User: The target is a phage protein from Bhargavaea (possibly one domain of it), and the binder is a nanobody. Residues are numbered sequentially along each chain as shown.
Target sequence: MNDDVLKKSETNETTYLGESRERIRRKLELLLETIPEGIEKAESGDTEYTAAYLSAIEKIIIAILEEEAIAFERLVTRQE
Starting nanobody, the first reference: EVQLVESGGGLVQAGGSLRLSCVASGIIKNPAYLAWYRQPPGNERDWVATILVGVTFYADSVKGRFTVSRDNAKNTLYLQMNSLEPEDTATYYCWDILNDIWGQGTLVTVSS

In silico complex, binder last:
């Protein structure tokens, strides 16, 4: 608990790449928070809910992949 | 550019209710993927609730007491908080998931 606060202050990484990693982590952690209810709805046969949830997951993952592509580009090359 | 502004916080007695608002503005249309987080004094930011278009999710600690809703005409996300307890005391933040934008927060204090 206490050490987690100090460790989470690794925002001393002020570079774009460190911030990009944190943005991705937050999206993944959010997805993890939603999964138990998503499973429950799928198991109960709520197809409308499940389809909407899967569509939302897709959009969040696309946002993560776009972030990764930009971060990779900055790491490999710095073209103007 | 999207900005998020939270409002509606304040002091309330235990058992009371508050409704928080998160108003979105900017060049891009009303964000559809939003979450509420809260940061109790001296603690980490904890997940409260999420709305993904029309699908909602809640942390166990708030289920049955808190409700997320949207008003698309006003580009506003709401958090209706009922049966408030002192442990709900925190600064509440709205987060635009896809654009990765946080609001400034609104303080909720629940007195016993």
């Amino acid at each position: 608990m206490n050490d987690d606060v100090l460790k989470k202050s690794e925002t001393n990484e002020t570079t774009y790449l460190g911030e990009s990693r944190e943005r991705i982590r937050r999206k993944l952690e959010l997805l993890l928070e939603t999964i138990p209810e998503g499973i429950e709805k799928a198991e109960s046969g709520d197809t409308e809910y499940t389809a909407a949830y899967l569509s939302a997951i897709e959009k969040i993952i696309i946002a993560i992949l776009e972030e990764e592509a930009i971060a990779f580009e900055r790491l490999v090359t710095r073209q103007e | 550019e999207v900005q998020l502004v939270e409002s509606g916080g304040g002091l309330v007695q235990a058992g009371g209710s508050l409704r928080l608002s998160c108003v979105a503005s900017g060049i891009i249309k009303n964000p559809a993927y939003l979450a509420w987080y809260r940061q109790p004094p001296g603690n980490e930011r904890d997940w409260v609730a999420t709305i993904l278009v029309g699908v909602t999710f809640y942390a166990d600690s708030v289920k049955g007491r808190f409700t997320v809703s949207r008003d698309n005409a006003k580009n506003t996300l709401y958090l209706q908080m009922n049966s408030l307890e002192p442990e709900d005391t925190a600064t509440y933040y709205c987060w635009d998931i896809l654009n990765d934008i946080w609001g400034q927060g609104t303080l909720v204090t629940v007195s016993s």
Every structure and every effect on binding discussed here comes from a structure prediction model's scoring of the interface, not from an experiment. The first mutation is D100F. Asp100, in CDR3, touches the target's Arg23 and forms salt bridges with its Arg23, Arg26 and Lys27. Can you tell me whether D100F improves or worsens binding to the target?

Advisor: It is predicted to worsen it, by a wide margin. The model finds no placement of this design that it trusts, so there are no new contacts to read. The likely reason is charge: Phe cannot form salt bridges, and three positively charged target residues lose their partner. The reference is unchanged.

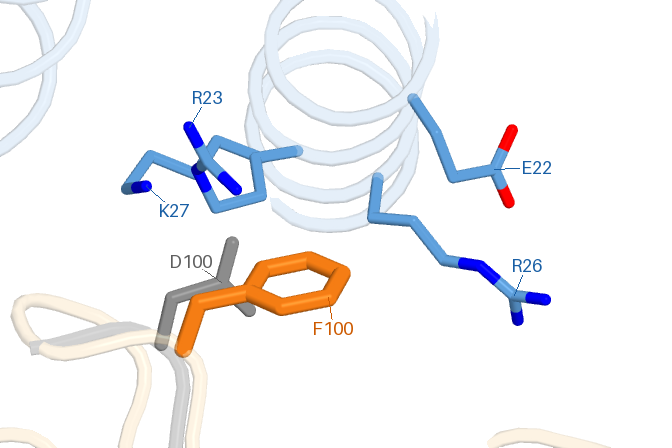
Close-up of D100F, with the old side chain in gray, the new one in orange and the target's Glu22, Arg23, Arg26 and Lys27 in blue. Throughout, dashed lines are the polar contacts of just the one model drawn; the description keeps to bonds found in a majority of the models.

User: Now D100Q, at the same CDR3 position. Gln is polar, like the Asp that pairs with the target's Arg23, Arg26 and Lys27, but it carries no charge. Is D100Q an upgrade?

Advisor: No, the model calls it a steep downgrade. Again it reaches no dependable pose, so the contacts of Gln100 are unknown. Polarity alone seems not to be enough here; the missing negative charge probably matters most. The starting design remains the reference.

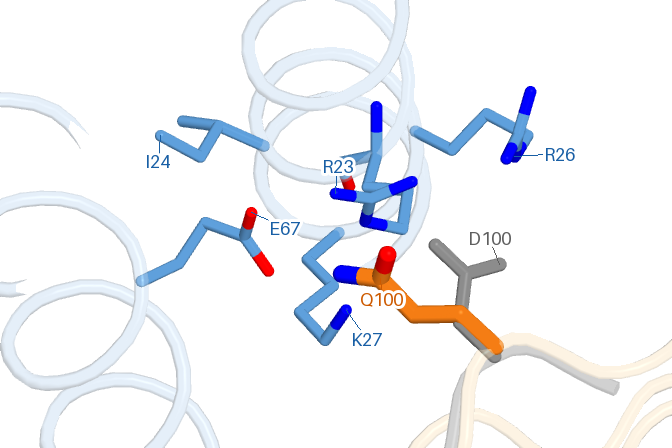
Close-up of D100Q, laid onto the earlier design's pose, with the target's Arg23, Ile24, Arg26, Lys27 and Glu67.

User: Next is W95F, also in CDR3. Trp95 lies against the target's Arg26, Lys27 and Leu30, and Phe is a smaller aromatic. Does W95F compromise binding relative to the reference?

Advisor: Yes, the prediction is that it compromises it, plainly though not drastically. Phe95 still meets Arg26 but no longer Lys27 or Leu30. Nearby, the binder's Thr50 loses Leu30, and Asp100 loses its salt bridge with Arg26 and ends up close to Glu67, a like charge. The smaller ring probably covers too little of the target. Trp95 stays.

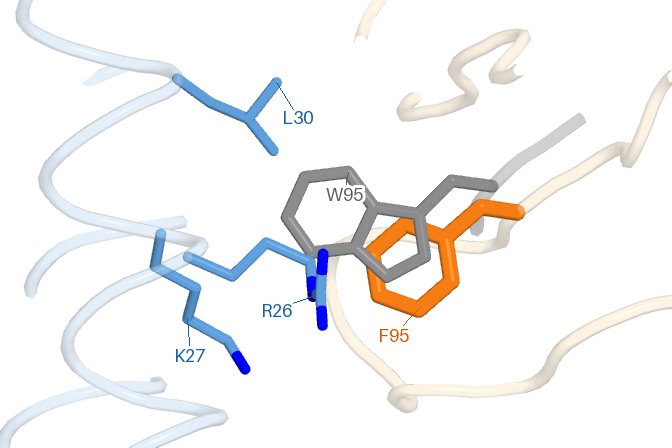
Close-up of W95F with the target's Arg26, Lys27 and Leu30.

User: Moving to CDR2: Phe57 touches the target's Thr34, Glu37, Tyr49 and Tyr53. F57Y adds only a hydroxyl group. Would you expect it to loosen this binder's hold on the target?

Advisor: Yes, the modelled hold loosens. Yet Tyr57 keeps all four contacts and gains a hydrogen bond to Tyr49, so the local picture does not explain the result. Elsewhere the changes are mixed: Trp47 gains Leu30 and Val53 gains Ala52, while Trp95 loses Leu30 and Asp100 comes near the like-charged Glu67. An added hydrogen bond is no guarantee of a better prediction. The reference keeps Phe57.

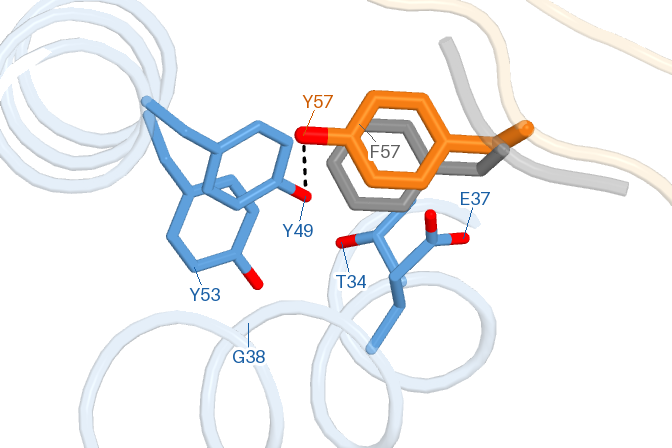
Close-up of F57Y with the target's Thr34, Glu37, Gly38, Tyr49 and Tyr53.

User: Back to Asp100 and its salt bridges with the target's Arg23, Arg26 and Lys27. Leu is closer to Asp in size than Phe is, but greasy. Briefly: D100L and binding?

Advisor: Impaired, and heavily, according to the model, which once more settles on no reliable pose. Phe, Gln and Leu differ in size and polarity, but all three lack the negative charge, which fits the idea that charge is what this position supplies. Asp100 is retained.

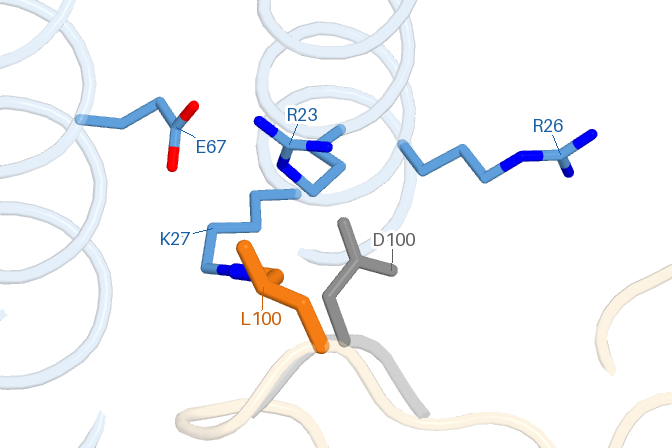
Close-up of D100L with the target's Arg23, Arg26, Lys27 and Glu67.

User: Ile97 in CDR3 touches the target's Leu30 and Ile60, both greasy. I97T puts in a side chain of similar size with a polar hydroxyl. Can you please tell me, is the I97T variant better, worse, or the same as the reference for binding the target?

Advisor: Much worse, by prediction. No pose comes out with confidence, so what Thr97 would touch cannot be said. A plausible reason is polarity: a hydroxyl is a poor match for two greasy neighbors. The reference does not change.

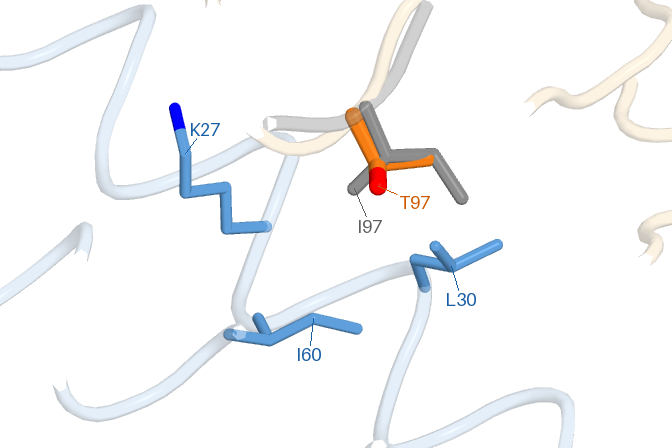
Close-up of I97T with the target's Lys27, Leu30 and Ile60.

User: Then L52I, in CDR2. Leu52 touches the target's Tyr53 and Ala56, and Ile is equally greasy and has the same number of atoms. Can you tell me whether L52I improves or worsens binding to the target?

Advisor: The model expects it to worsen binding severely, with no pose it can stand behind. Size and polarity barely change, so they cannot account for this. The side chain's shape does differ, and that may matter, but without a trusted pose the cause stays open. Leu52 stays in the reference.

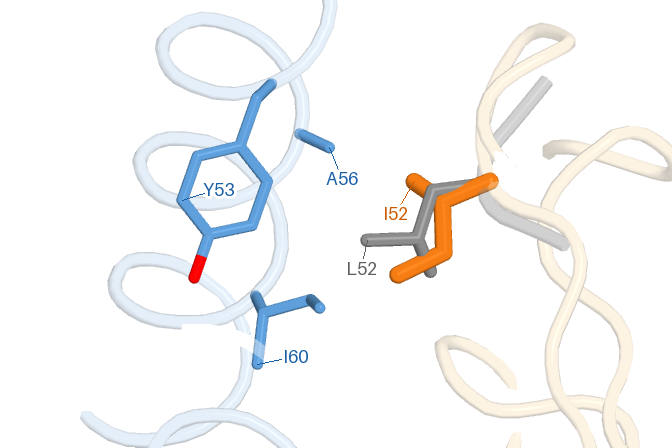
Close-up of L52I with the target's Tyr53, Ala56 and Ile60.

User: At position 97 again, where Ile meets the target's Leu30 and Ile60, the mutation I97D brings in a negative charge. The target's Lys27 is not far away. Is it an upgrade?

Advisor: No, it is a predicted downgrade, and a large one. Here too the model offers no credible pose. A charged side chain probably pays a high price beside Leu30 and Ile60, and nothing in the prediction shows Lys27 making up for it. Ile97 remains.

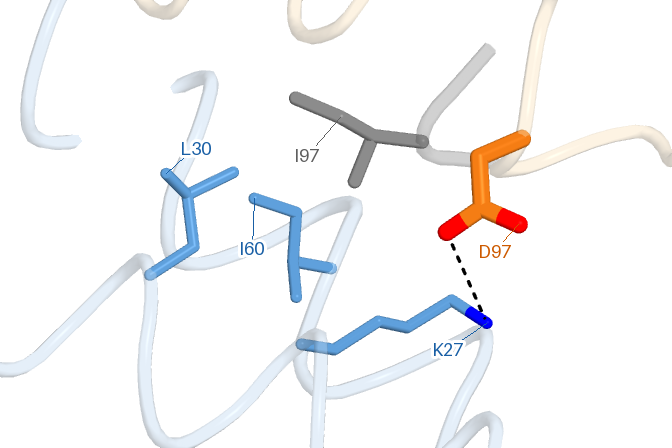
Close-up of I97D with the target's Lys27, Leu30 and Ile60.

User: Ala35, in CDR1, only grazes the target's Leu30. A35F replaces a very small side chain with a large aromatic one. Does A35F compromise binding relative to the reference?

Advisor: Yes, severely, in the model's estimate, and the pose is not trustworthy either. Phe is greasy enough for Leu30, so size is the likelier problem: there may be no room for a ring at this spot. The starting design is still the reference.

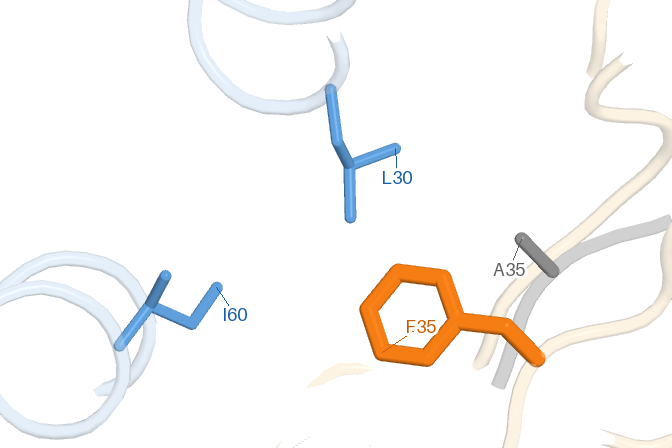
Close-up of A35F with the target's Leu30 and Ile60.

User: V53D, in CDR2, swaps a greasy residue for a negatively charged one. Val53 has no steady contact with the target. Would you expect V53D to loosen this binder's hold on the target?

Advisor: No, the hold is predicted to tighten. Asp53 makes no steady contact either, so the contacts do not explain the gain. A general attraction between its negative charge and the target's many Lys and Arg residues is possible, but unproven. V53D is carried forward, and the reference now has Asp53.

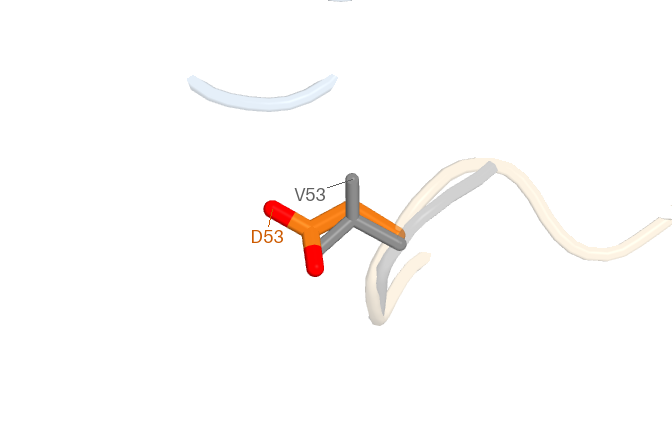
Close-up of V53D; no target residue is close enough to be drawn.

User: On that new reference, take Tyr33 in CDR1, which touches the target's Ala56, Lys59 and Ile60. Briefly: Y33W and binding?

Advisor: Strongly impaired, the model predicts. Trp33 keeps Lys59 and Ile60 and reaches Ala63, but gives up Ala56. Asp53 gains a salt bridge with Lys59, while Leu52 loses Tyr53, Phe57 loses Glu37 and Trp95 loses Lys27. The bulkier side chain probably shifts the binder enough to cost contacts elsewhere. Tyr33 stays.

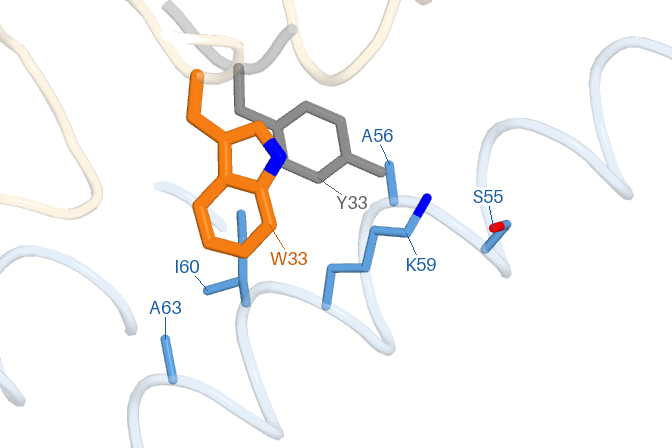
Close-up of Y33W with the target's Ser55, Ala56, Lys59, Ile60 and Ala63.

User: I97W keeps position 97 greasy, but makes it much larger than the Ile that touches the target's Leu30 and Ile60. Can you please tell me, is the I97W variant better, worse, or the same as the reference for binding the target?

Advisor: Far worse, in the prediction. Trp97 still touches Leu30 and Ile60, and its backbone hydrogen-bonds to Lys27. Two salt bridges also appear, Asp53 with Lys59 and the binder's Lys63 with Glu40. Against that, Tyr33 loses Ala56 and Ile60, and Leu52 loses Tyr53. Trp is probably too big here, pushing its neighbors off the target. The reference keeps Ile97.

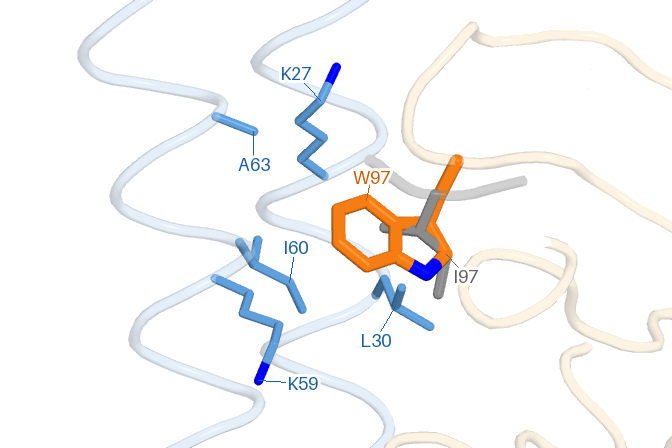
Close-up of I97W with the target's Lys27, Leu30, Lys59, Ile60 and Ala63.

User: Thr56, in CDR2, just brushes the target's Glu37 and Tyr49 in the current reference. T56S trims it by one methyl group. Can you tell me whether T56S improves or worsens binding to the target?

Advisor: Neither; it is predicted to be about neutral. Ser56 only grazes Glu37. A small change to a side chain that does little at the interface would be expected to matter little. With no gain, Thr56 stays.

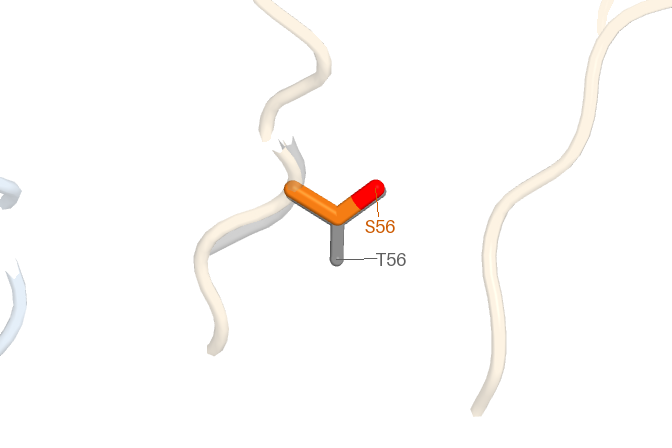
Close-up of T56S; no target residue is close enough to be drawn.

User: Y33T removes the aromatic ring that touches the target's Ala56, Lys59 and Ile60, leaving a small polar side chain. Is Y33T an upgrade?

Advisor: No, a downgrade in the model's view, though a milder one than Y33W. Thr33 has no steady contact with the target. Asp53 gains a salt bridge with Lys59 and Leu98 gains contact with the same residue, yet these do not make up the difference. Thr is probably too small to fill the space. Tyr33 is kept.

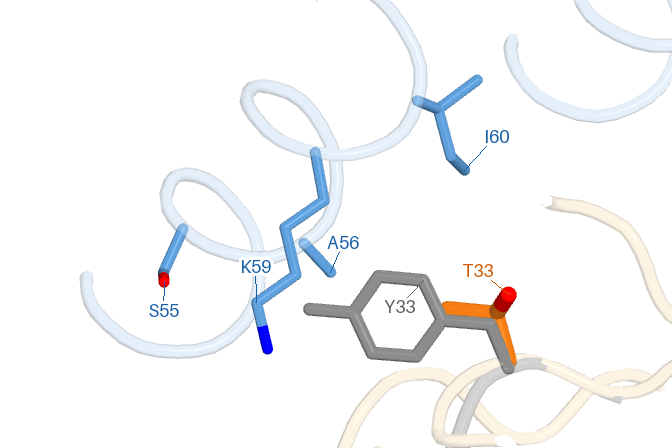
Close-up of Y33T with the target's Ser55, Ala56, Lys59 and Ile60.

User: Val55 in CDR2 touches the target's Tyr49 and Ala52. V55L makes it slightly larger and keeps it greasy. Does V55L compromise binding relative to the reference?

Advisor: No, it is a predicted improvement. Leu55 keeps Tyr49 and Ala52 and adds Tyr53. Leu52 loses Tyr53 and Phe57 loses Tyr49, so the contacts are partly redistributed. The extra greasy surface probably helps. V55L is carried forward, and the reference now has both Asp53 and Leu55.

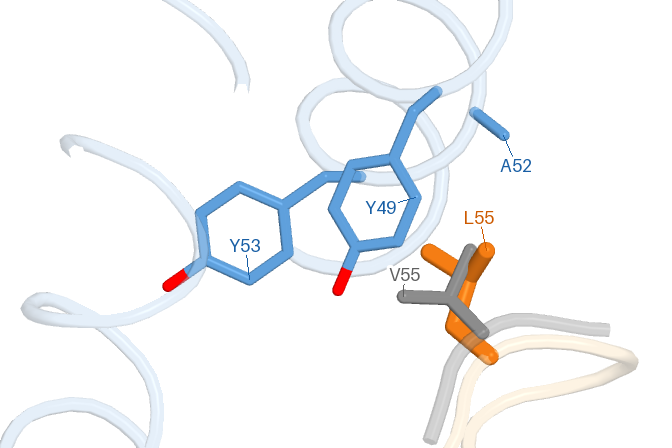
Close-up of V55L with the target's Tyr49, Ala52 and Tyr53.

User: In this reference, Phe57 touches the target's Thr34, Glu37 and Tyr53. F57G removes the side chain altogether. Would you expect it to loosen this binder's hold on the target?

Advisor: Yes, the model has it loosening. Gly57 merely brushes Glu37. Trp47 gains Thr34 and Leu52 gains Tyr53, while Leu52 loses Ile60. The simplest reading is that Gly has no side chain to cover this patch. Phe57 stays.

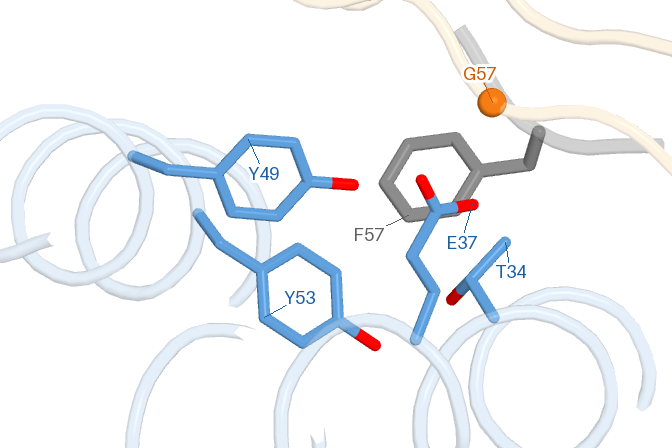
Close-up of F57G with the target's Thr34, Glu37, Tyr49 and Tyr53.

User: Y33F strips only the hydroxyl from Tyr33, which touches the target's Ala56, Lys59 and Ile60. Briefly: Y33F and binding?

Advisor: No real effect is predicted. Phe33 touches the same three residues, and Asp53 gains a salt bridge with Lys59 without a visible benefit. The aromatic ring, rather than the hydroxyl, probably does the work here. The reference keeps Tyr33.

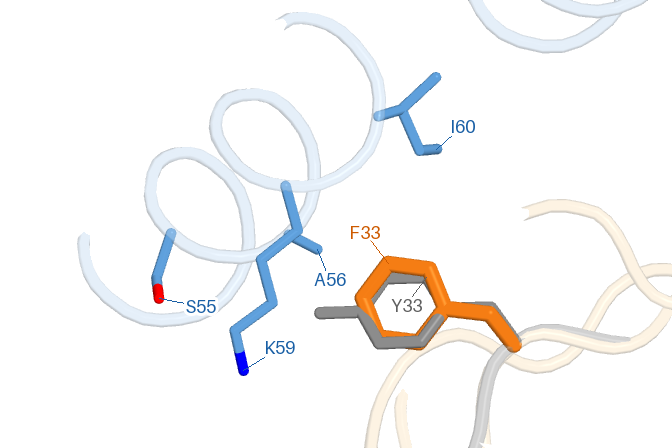
Close-up of Y33F with the target's Ser55, Ala56, Lys59 and Ile60.

User: W95V replaces the large aromatic that covers the target's Arg26, Lys27 and Leu30 with a small greasy residue. Can you please tell me, is the W95V variant better, worse, or the same as the reference for binding the target?

Advisor: Worse, by prediction. Val95 has no steady contact with the target, and Asp100 loses its salt bridge with Lys27. Val is probably too short to replace Trp's broad surface. Trp95 remains.

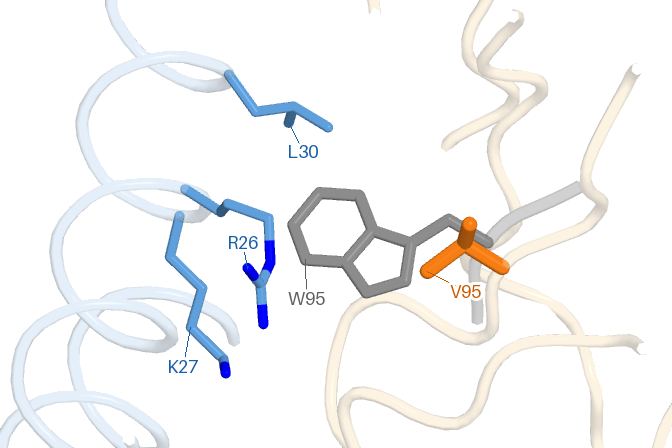
Close-up of W95V with the target's Arg26, Lys27 and Leu30.

User: Last, F57I, where Phe touches the target's Thr34, Glu37 and Tyr53. Ile is greasy but not aromatic. Can you tell me whether F57I improves or worsens binding to the target?

Advisor: Neither; the model rates it about the same. Ile57 touches the same three residues. The changes elsewhere match those seen with F57G: Trp47 gains Thr34, and Leu52 trades Ile60 for Tyr53. Since Gly did worse, a greasy side chain at 57 seems to matter, while an aromatic ring seems optional. The reference is not replaced.

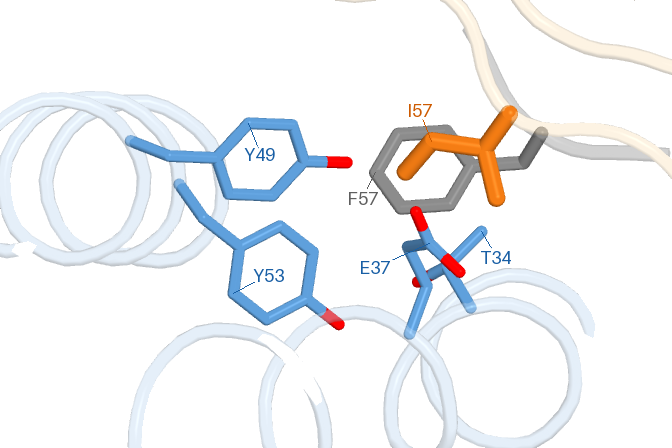
Close-up of F57I with the target's Thr34, Glu37, Tyr49 and Tyr53.

User: So which design comes out best, and what does this target want from a binder?

Advisor: The best is the starting nanobody with V53D and V55L. It is predicted to bind far better than the start, with moderate confidence in its interface.
Final sequence: EVQLVESGGGLVQAGGSLRLSCVASGIIKNPAYLAWYRQPPGNERDWVATILDGLTFYADSVKGRFTVSRDNAKNTLYLQMNSLEPEDTATYYCWDILNDIWGQGTLVTVSS

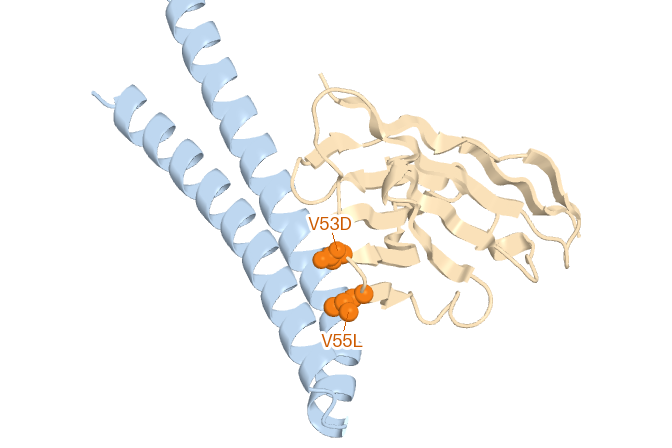
The whole final complex, target in pale blue and binder in pale orange, with the side chains that differ from the start as orange spheres.

The site lies on the target's helices, where greasy residues sit among charged ones. The predictions favor matching each kind.

Position 100 needs a negative charge facing Arg23, Arg26 and Lys27; every uncharged replacement fails badly. Position 95 favors Trp, whose breadth covers Arg26, Lys27 and Leu30 better than Phe or Val.

Position 97 wants a mid-sized greasy side chain against Leu30 and Ile60: polar Thr, charged Asp and bulky Trp all do far worse. Position 33 favors a single aromatic ring near Ala56, Lys59 and Ile60. Tyr and Phe serve equally, Thr is too small and Trp appears too large.

In CDR2, position 57 accepts Phe or Ile, but not Gly, and Tyr does worse for unclear reasons. Position 55 gains from Leu over Val, beside Tyr49, Ala52 and Tyr53. Leu52 should be left alone, since even Ile is predicted to be very damaging. Asp at 53 helps, though no contact shows why, and the salt bridge it sometimes forms with Lys59 never coincides with a further gain. Position 56 tolerates Thr or Ser.

What to avoid, then, is removing the charge at 100, putting polar groups at 97, or forcing bulk into 33, 35 or 97. New contacts alone are a poor guide: several designs gain a hydrogen bond or salt bridge and are still predicted to bind less well.